Client: The target is a Transposase Tnp1/En/Spm-like domain-containing protein from Mesangiospermae: MLISINLYLTMSFIFYFRSIKNSKKKCNLLDISGSGKIVAEGHWSSSDPNQLVHFVPLGPNAMRVWVDMPSIPDALLWRPTSELECIKDAVGTTIAWPSKKVVVL

The starting antibody Fv, numbered sequentially along each chain: VH: EVQLVESGGGLVRPGRSLRLSCTVSGFTFSKASMSWVRQAPGKGLEWISFISTKSLGYTKEYAASVKGRFTISRDDSKNIAYLQMNSLKTEDTAVYYCTRLGDVPRYGKSSDENNVWGQGTTVTVSS VL: DIQMTQSPSSLSASVGDRVTITCRTSQDSSNNLAWYQQKPGKAPKLLIFDADILLTGVPSRFSGSGSGTVFTLTISSLQPEDFAAYYCQQRRGLRWTFGQGTRLEIK

Consultant: Every structure and outcome here is computed, not measured in an assay.

Client: The first candidate is heavy-chain G102T+Y107I+K109L, in CDR-H3. G102 grazes target F55, K109 has no steady partner, and Y107 lies against target W66 and G92, hydrogen-bonding to D68. Which way, if any, would binding move?

Consultant: Upward, by prediction, making this the incumbent. I107 gives up D68 but keeps W66 and a backbone bond to G92, and adds target F13 and Y16. The other swaps gain no contacts, so hydrophobic packing may explain it, though nothing isolates Y107I.

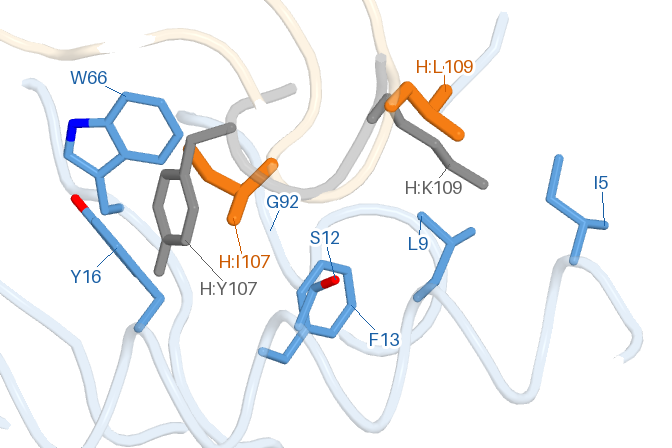
Heavy-chain Y107I+K109L near target F13, Y16, W66 and G92, with old side chains gray, new ones orange and target residues blue. Dashes in these pictures mark polar contacts in a single prediction; the discussion ignores those that don't recur across predictions.

Client: Is binding impaired by heavy-chain T53H plus light-chain S30N? Neither old residue has a steady contact.

Consultant: No, it's predicted to be preserved, and the incumbent stays. H53 brushes target S82 and N30 hydrogen-bonds to target S46 and D48, apparently adding little.

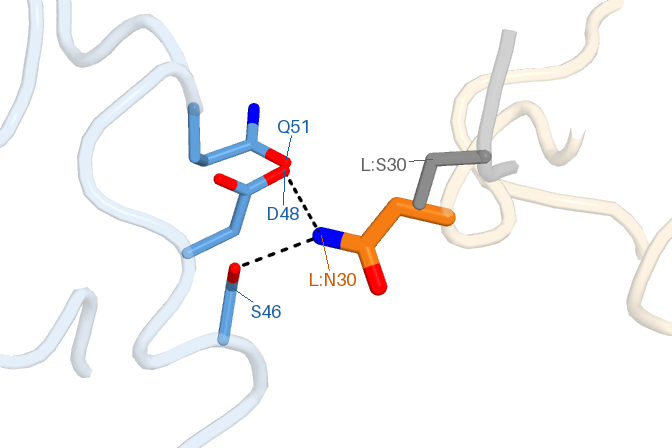
Light-chain S30N beside target S46, D48 and Q51.

Client: Heavy-chain D103 hydrogen-bonds to the backbone of target H54 and F55. Light-chain D50 and R92 form salt bridges with target R64 and D48. So if I introduce heavy-chain D103N plus light-chain D50Y+R92K, does binding go down?

Consultant: Yes, predicted binding drops sharply, with no reliable pose. Removing both acidic groups may undo the polar anchoring, but the swaps can't be separated.

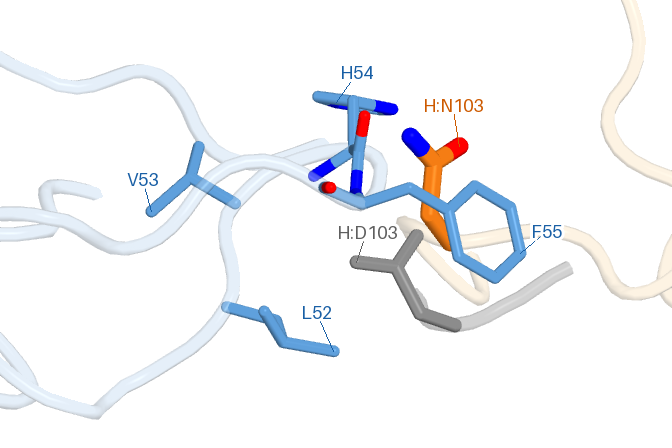
Heavy-chain D103N, laid onto the earlier pose, beside target H54 and F55.

Client: Explain briefly how heavy-chain L101M+D103S+G108W changes binding. L101 grazes target F55, D103 holds that loop's backbone, and G108 has no steady contact.

Consultant: It badly erodes predicted binding. S103 keeps the backbone bonds and W108 reaches target M11, V91 and G92, but heavy-chain I107 loses target F13 and W66. The bulky tryptophan may displace its neighbor.

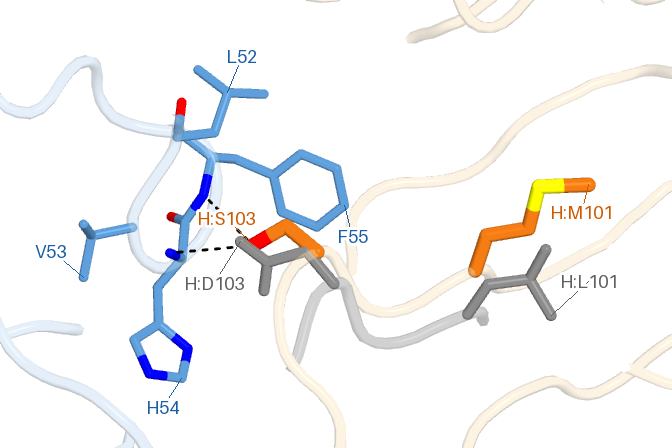
Heavy-chain D103S+L101M beside target H54 and F55.

Client: How would you describe the impact of heavy-chain T53H+V104T plus light-chain S30N? Of the old residues, only V104 makes steady contact, against target W66 and T94.

Consultant: Positive, the predictions say, and all three carry forward. Threonine, shaped like valine, keeps that packing and adds a hydrogen bond to target T94. The other two swaps were neutral together, which points to V104T.

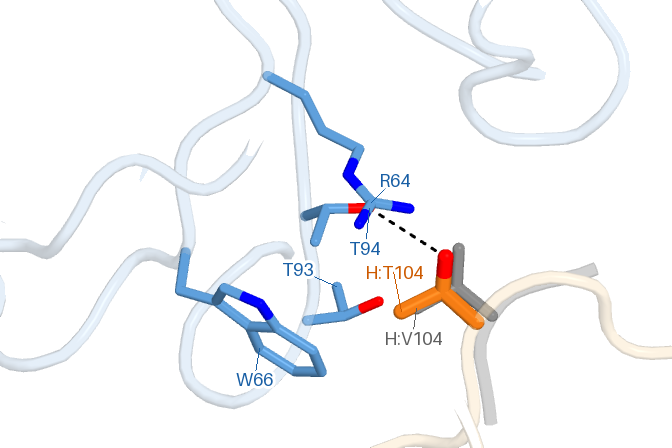
Heavy-chain V104T among target R64, W66, T93 and T94.

Client: Where would heavy-chain D103T plus light-chain W96Y move binding? D103 grips the target's H54–F55 backbone, and W96, in CDR-L3, rests on F55.

Consultant: Far downward in the model, which finds no convincing pose. Threonine may be a poor stand-in for the carboxylate, though W96Y could contribute.

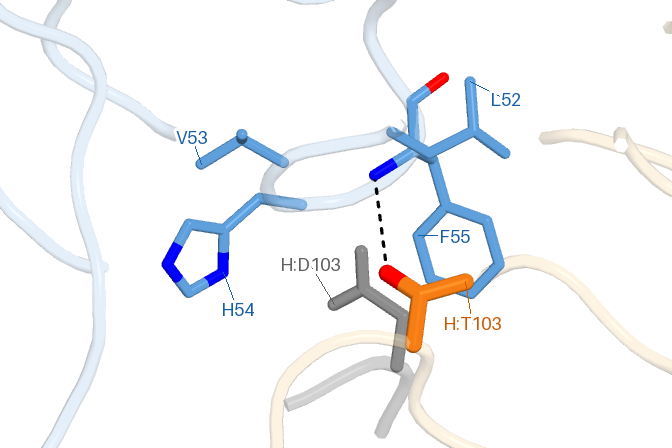
Heavy-chain D103T beside target V53, H54 and F55.

Client: Is binding impaired by heavy-chain P105K+R106G+I107L? P105 skims target W66, G92 and T93, R106 hydrogen-bonds to the backbone of target D89 and V91, and I107 lies against target Y16, W66 and G92.

Consultant: Yes, severely by prediction, leaving no dependable pose. Glycine can't replace arginine's side-chain bonds, and losing proline may loosen the loop.

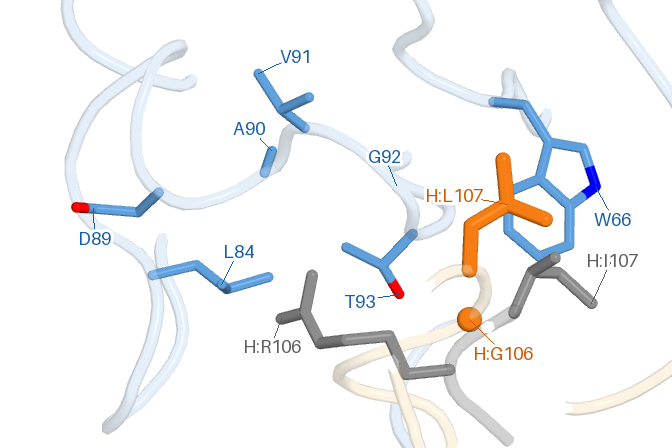
Heavy-chain I107L+R106G near target W66, D89, V91 and G92.

Client: Heavy-chain S110 has no steady partner, and light-chain R92 now only brushes target D48. If I introduce S110P+R92E, does binding go down?

Consultant: Yes, it's predicted to drop. Neither new residue makes steady contact, and light-chain R91 ends up near the like-charged target R64. Glutamate probably suits the acidic D48 neighborhood poorly.

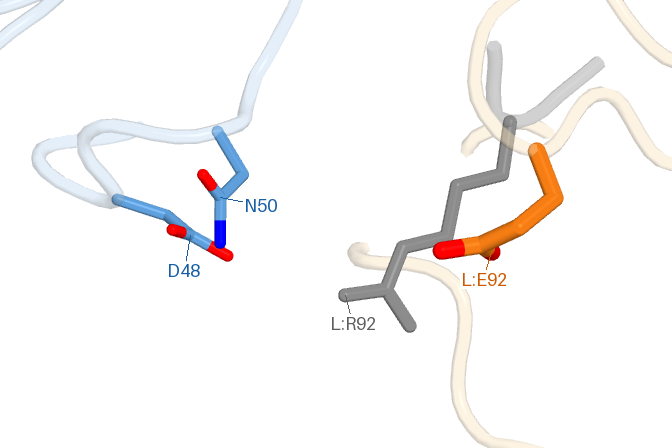
Light-chain R92E near target D48 and N50.

Client: What does heavy-chain L109F plus light-chain N30R+W96Y do? L109 grazes target I5, N30 hydrogen-bonds to target D48, and W96 sits on target F55.

Consultant: It erodes predicted binding. R30 gains a salt bridge to D48, but F109 loses I5 and Y96 only skims F55. This milder loss with W96Y suggests D103T mattered in the earlier collapse.

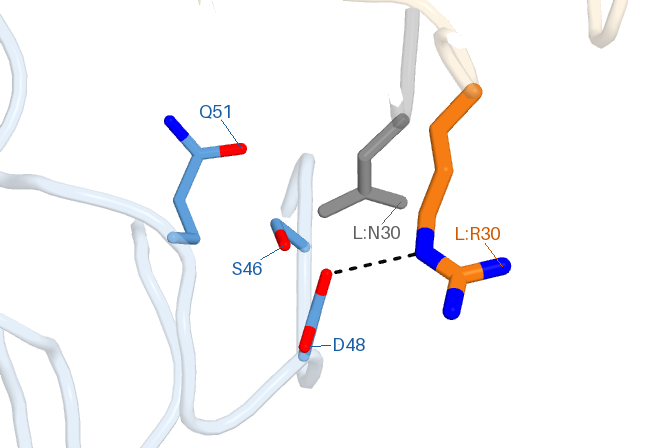
Light-chain N30R beside target S46, D48 and Q51.

Client: And the impact of heavy-chain L101F+R106P? L101 leans on target F55, while R106 bonds to the backbone of target D89 and V91.

Consultant: Strongly negative, most likely, as no trustworthy pose is predicted. Proline lacks arginine's hydrogen-bond donors, and phenylalanine might crowd F55.

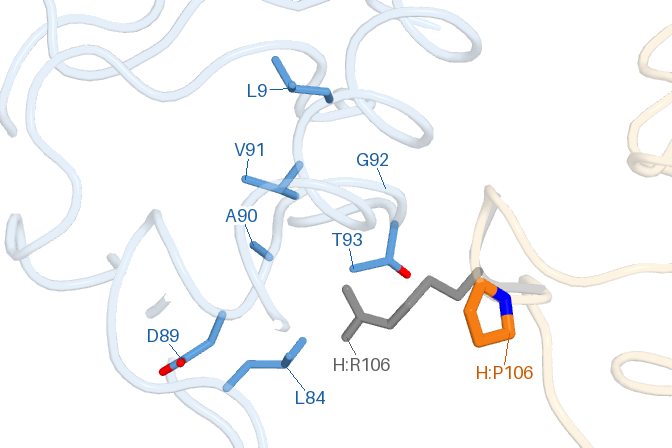
Heavy-chain R106P near target D89, V91 and G92.

Client: Which way would heavy-chain I107P plus light-chain N32G+W96T move binding? I107 touches target Y16 and W66 and bonds to G92's backbone, N32 hydrogen-bonds to target Q51, and W96 contacts target F55.

Consultant: Predicted binding stays put, and so does the incumbent. P107 keeps Y16 and W66, but the G92, Q51 and F55 contacts go. Heavy-chain T104 trades its bond to target T94 for one to H54's backbone, which may compensate.

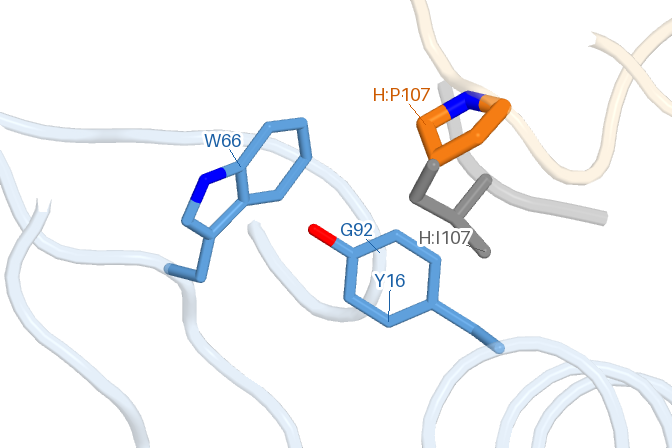
Heavy-chain I107P beside target Y16, W66 and G92.

Client: Is binding impaired by heavy-chain L109I plus light-chain N30Q+N32H? L109 brushes target I5, while N30 and N32 hydrogen-bond to target D48 and Q51.

Consultant: Yes, in the prediction. H32 keeps its bond, Q30 merely touches D48, and I109 loses I5. Heavy-chain T104 leaves target W66 and T94 for V53 and H54, but a similar shift was just tolerated, so the cause is unclear.

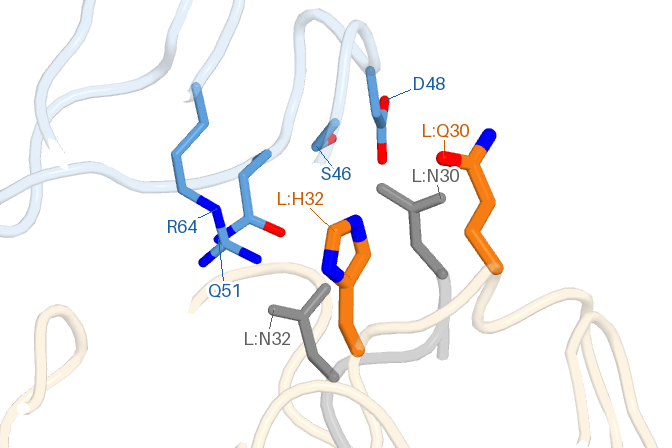
Light-chain N32H+N30Q beside target D48 and Q51.

Client: Heavy-chain T104 engages target W66 and T94, I107 meets target Y16, W66 and G92, and light-chain R92 grazes target D48. With T104L+I107P+R92Q, does binding go down?

Consultant: Yes, predicted binding falls steeply, without a credible pose. I107P was tolerated before, so suspicion falls on the larger, nonpolar L104 or the lost charge at light-chain 92.

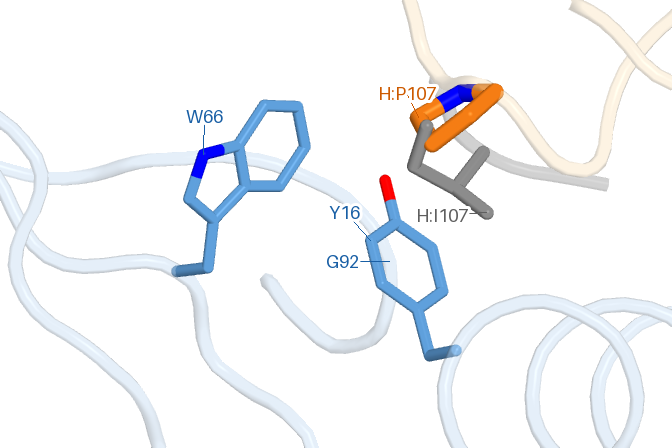
Heavy-chain I107P near target Y16, W66 and G92.

Client: How does heavy-chain S33M+L56Y+L109V change binding? S33 in CDR-H1 and L56 in CDR-H2 both touch target F55, and L109 skims target I5.

Consultant: It weakens modelled binding. M33 and Y56 still meet F55, and Y56 adds target V56 and a bond to H54's backbone. However, V109 loses I5 and heavy-chain F50 loses F55, perhaps crowded out by the larger side chains.

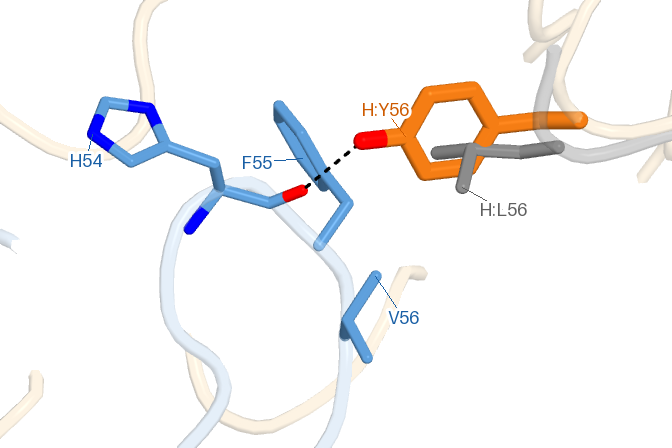
Heavy-chain L56Y beside target H54, F55 and V56.

Client: How would you describe heavy-chain S33A plus light-chain G93N? S33 touches target F55, and G93 grazes target L52.

Consultant: Positive, by prediction, so this becomes the incumbent. Both positions keep their partners. Light-chain L94 gains target F55 and heavy-chain L56 shifts to target V56, although light-chain N30 loses its bond to target D48. Small, nonpolar alanine plausibly suits F55's ring, but neither swap is isolated.

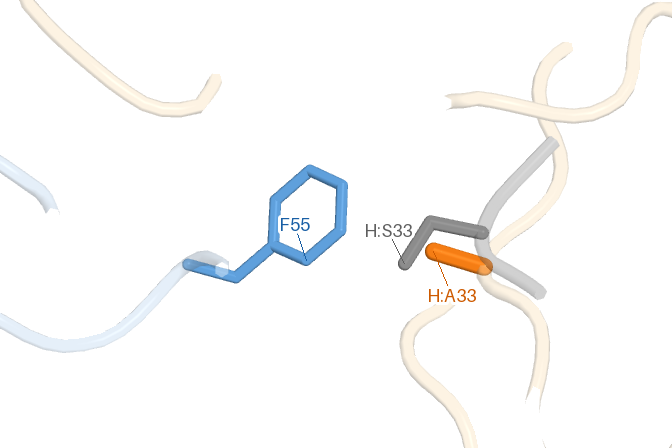
Heavy-chain S33A beside target F55.

Client: In what direction would heavy-chain G108S plus light-chain R92G+L94F move binding? G108 brushes target S12, R92 now forms a salt bridge with target D48, and L94 rests on target L52 and F55.

Consultant: Steeply downward, as modelled. S108 and F94 keep their partners, but the salt bridge disappears and heavy-chain L101 loses F55. Lost charge pairing and crowding may both contribute.

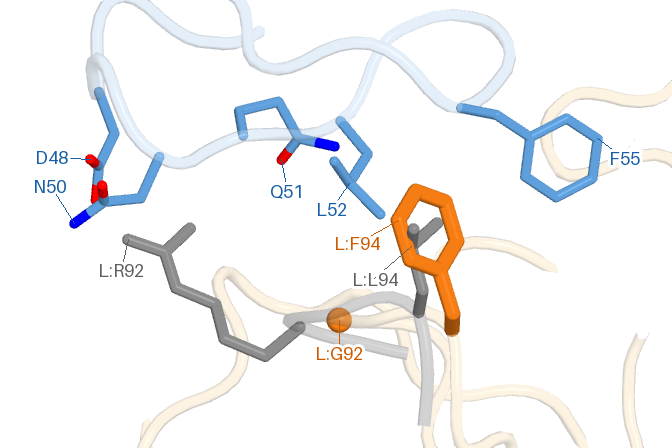
Light-chain L94F+R92G near target D48, L52 and F55.

Client: Which design is best overall?

Consultant: The incumbent, with heavy-chain S33A+T53H+G102T+V104T+Y107I+K109L and light-chain S30N+G93N, is predicted to bind far better than the start: VH: EVQLVESGGGLVRPGRSLRLSCTVSGFTFSKAAMSWVRQAPGKGLEWISFISHKSLGYTKEYAASVKGRFTISRDDSKNIAYLQMNSLKTEDTAVYYCTRLTDTPRIGLSSDENNVWGQGTTVTVSS VL: DIQMTQSPSSLSASVGDRVTITCRTSQDSNNNLAWYQQKPGKAPKLLIFDADILLTGVPSRFSGSGSGTVFTLTISSLQPEDFAAYYCQQRRNLRWTFGQGTRLEIK

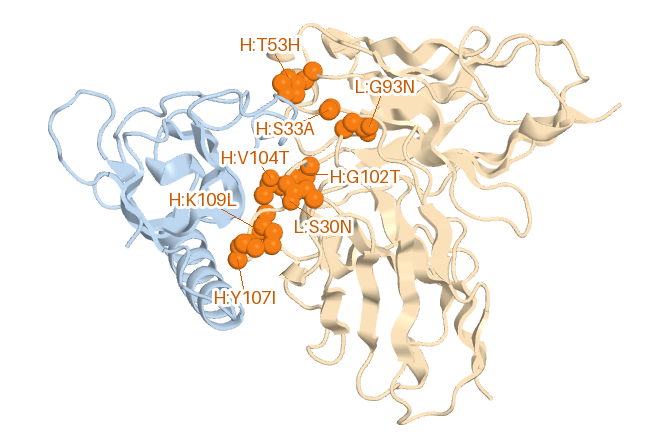
The final complex, with the target pale blue, the binder pale orange and changed side chains as orange spheres.

Client: What does this target want from a binder?

Consultant: The predictions favor a snug, largely nonpolar cradle for target F55: heavy-chain A33, F50 and L101 with light-chain L94 and W96, though W96 is dispensable in one combination. Around target W66, they favor a compact hydrophobic residue at heavy-chain 107 and, most clearly, threonine at 104, which hydrogen-bonds to target T94 and R64.

They also favor keeping the charged residues: heavy-chain D103 and R106 against the target's backbone, and light-chain D50 and R92 opposite target R64 and D48. Every candidate replacing any of these fares worse, though always alongside other swaps. Avoid added bulk around F55 or at heavy-chain 108, and don't assume that an extra hydrogen bond or salt bridge improves predicted binding.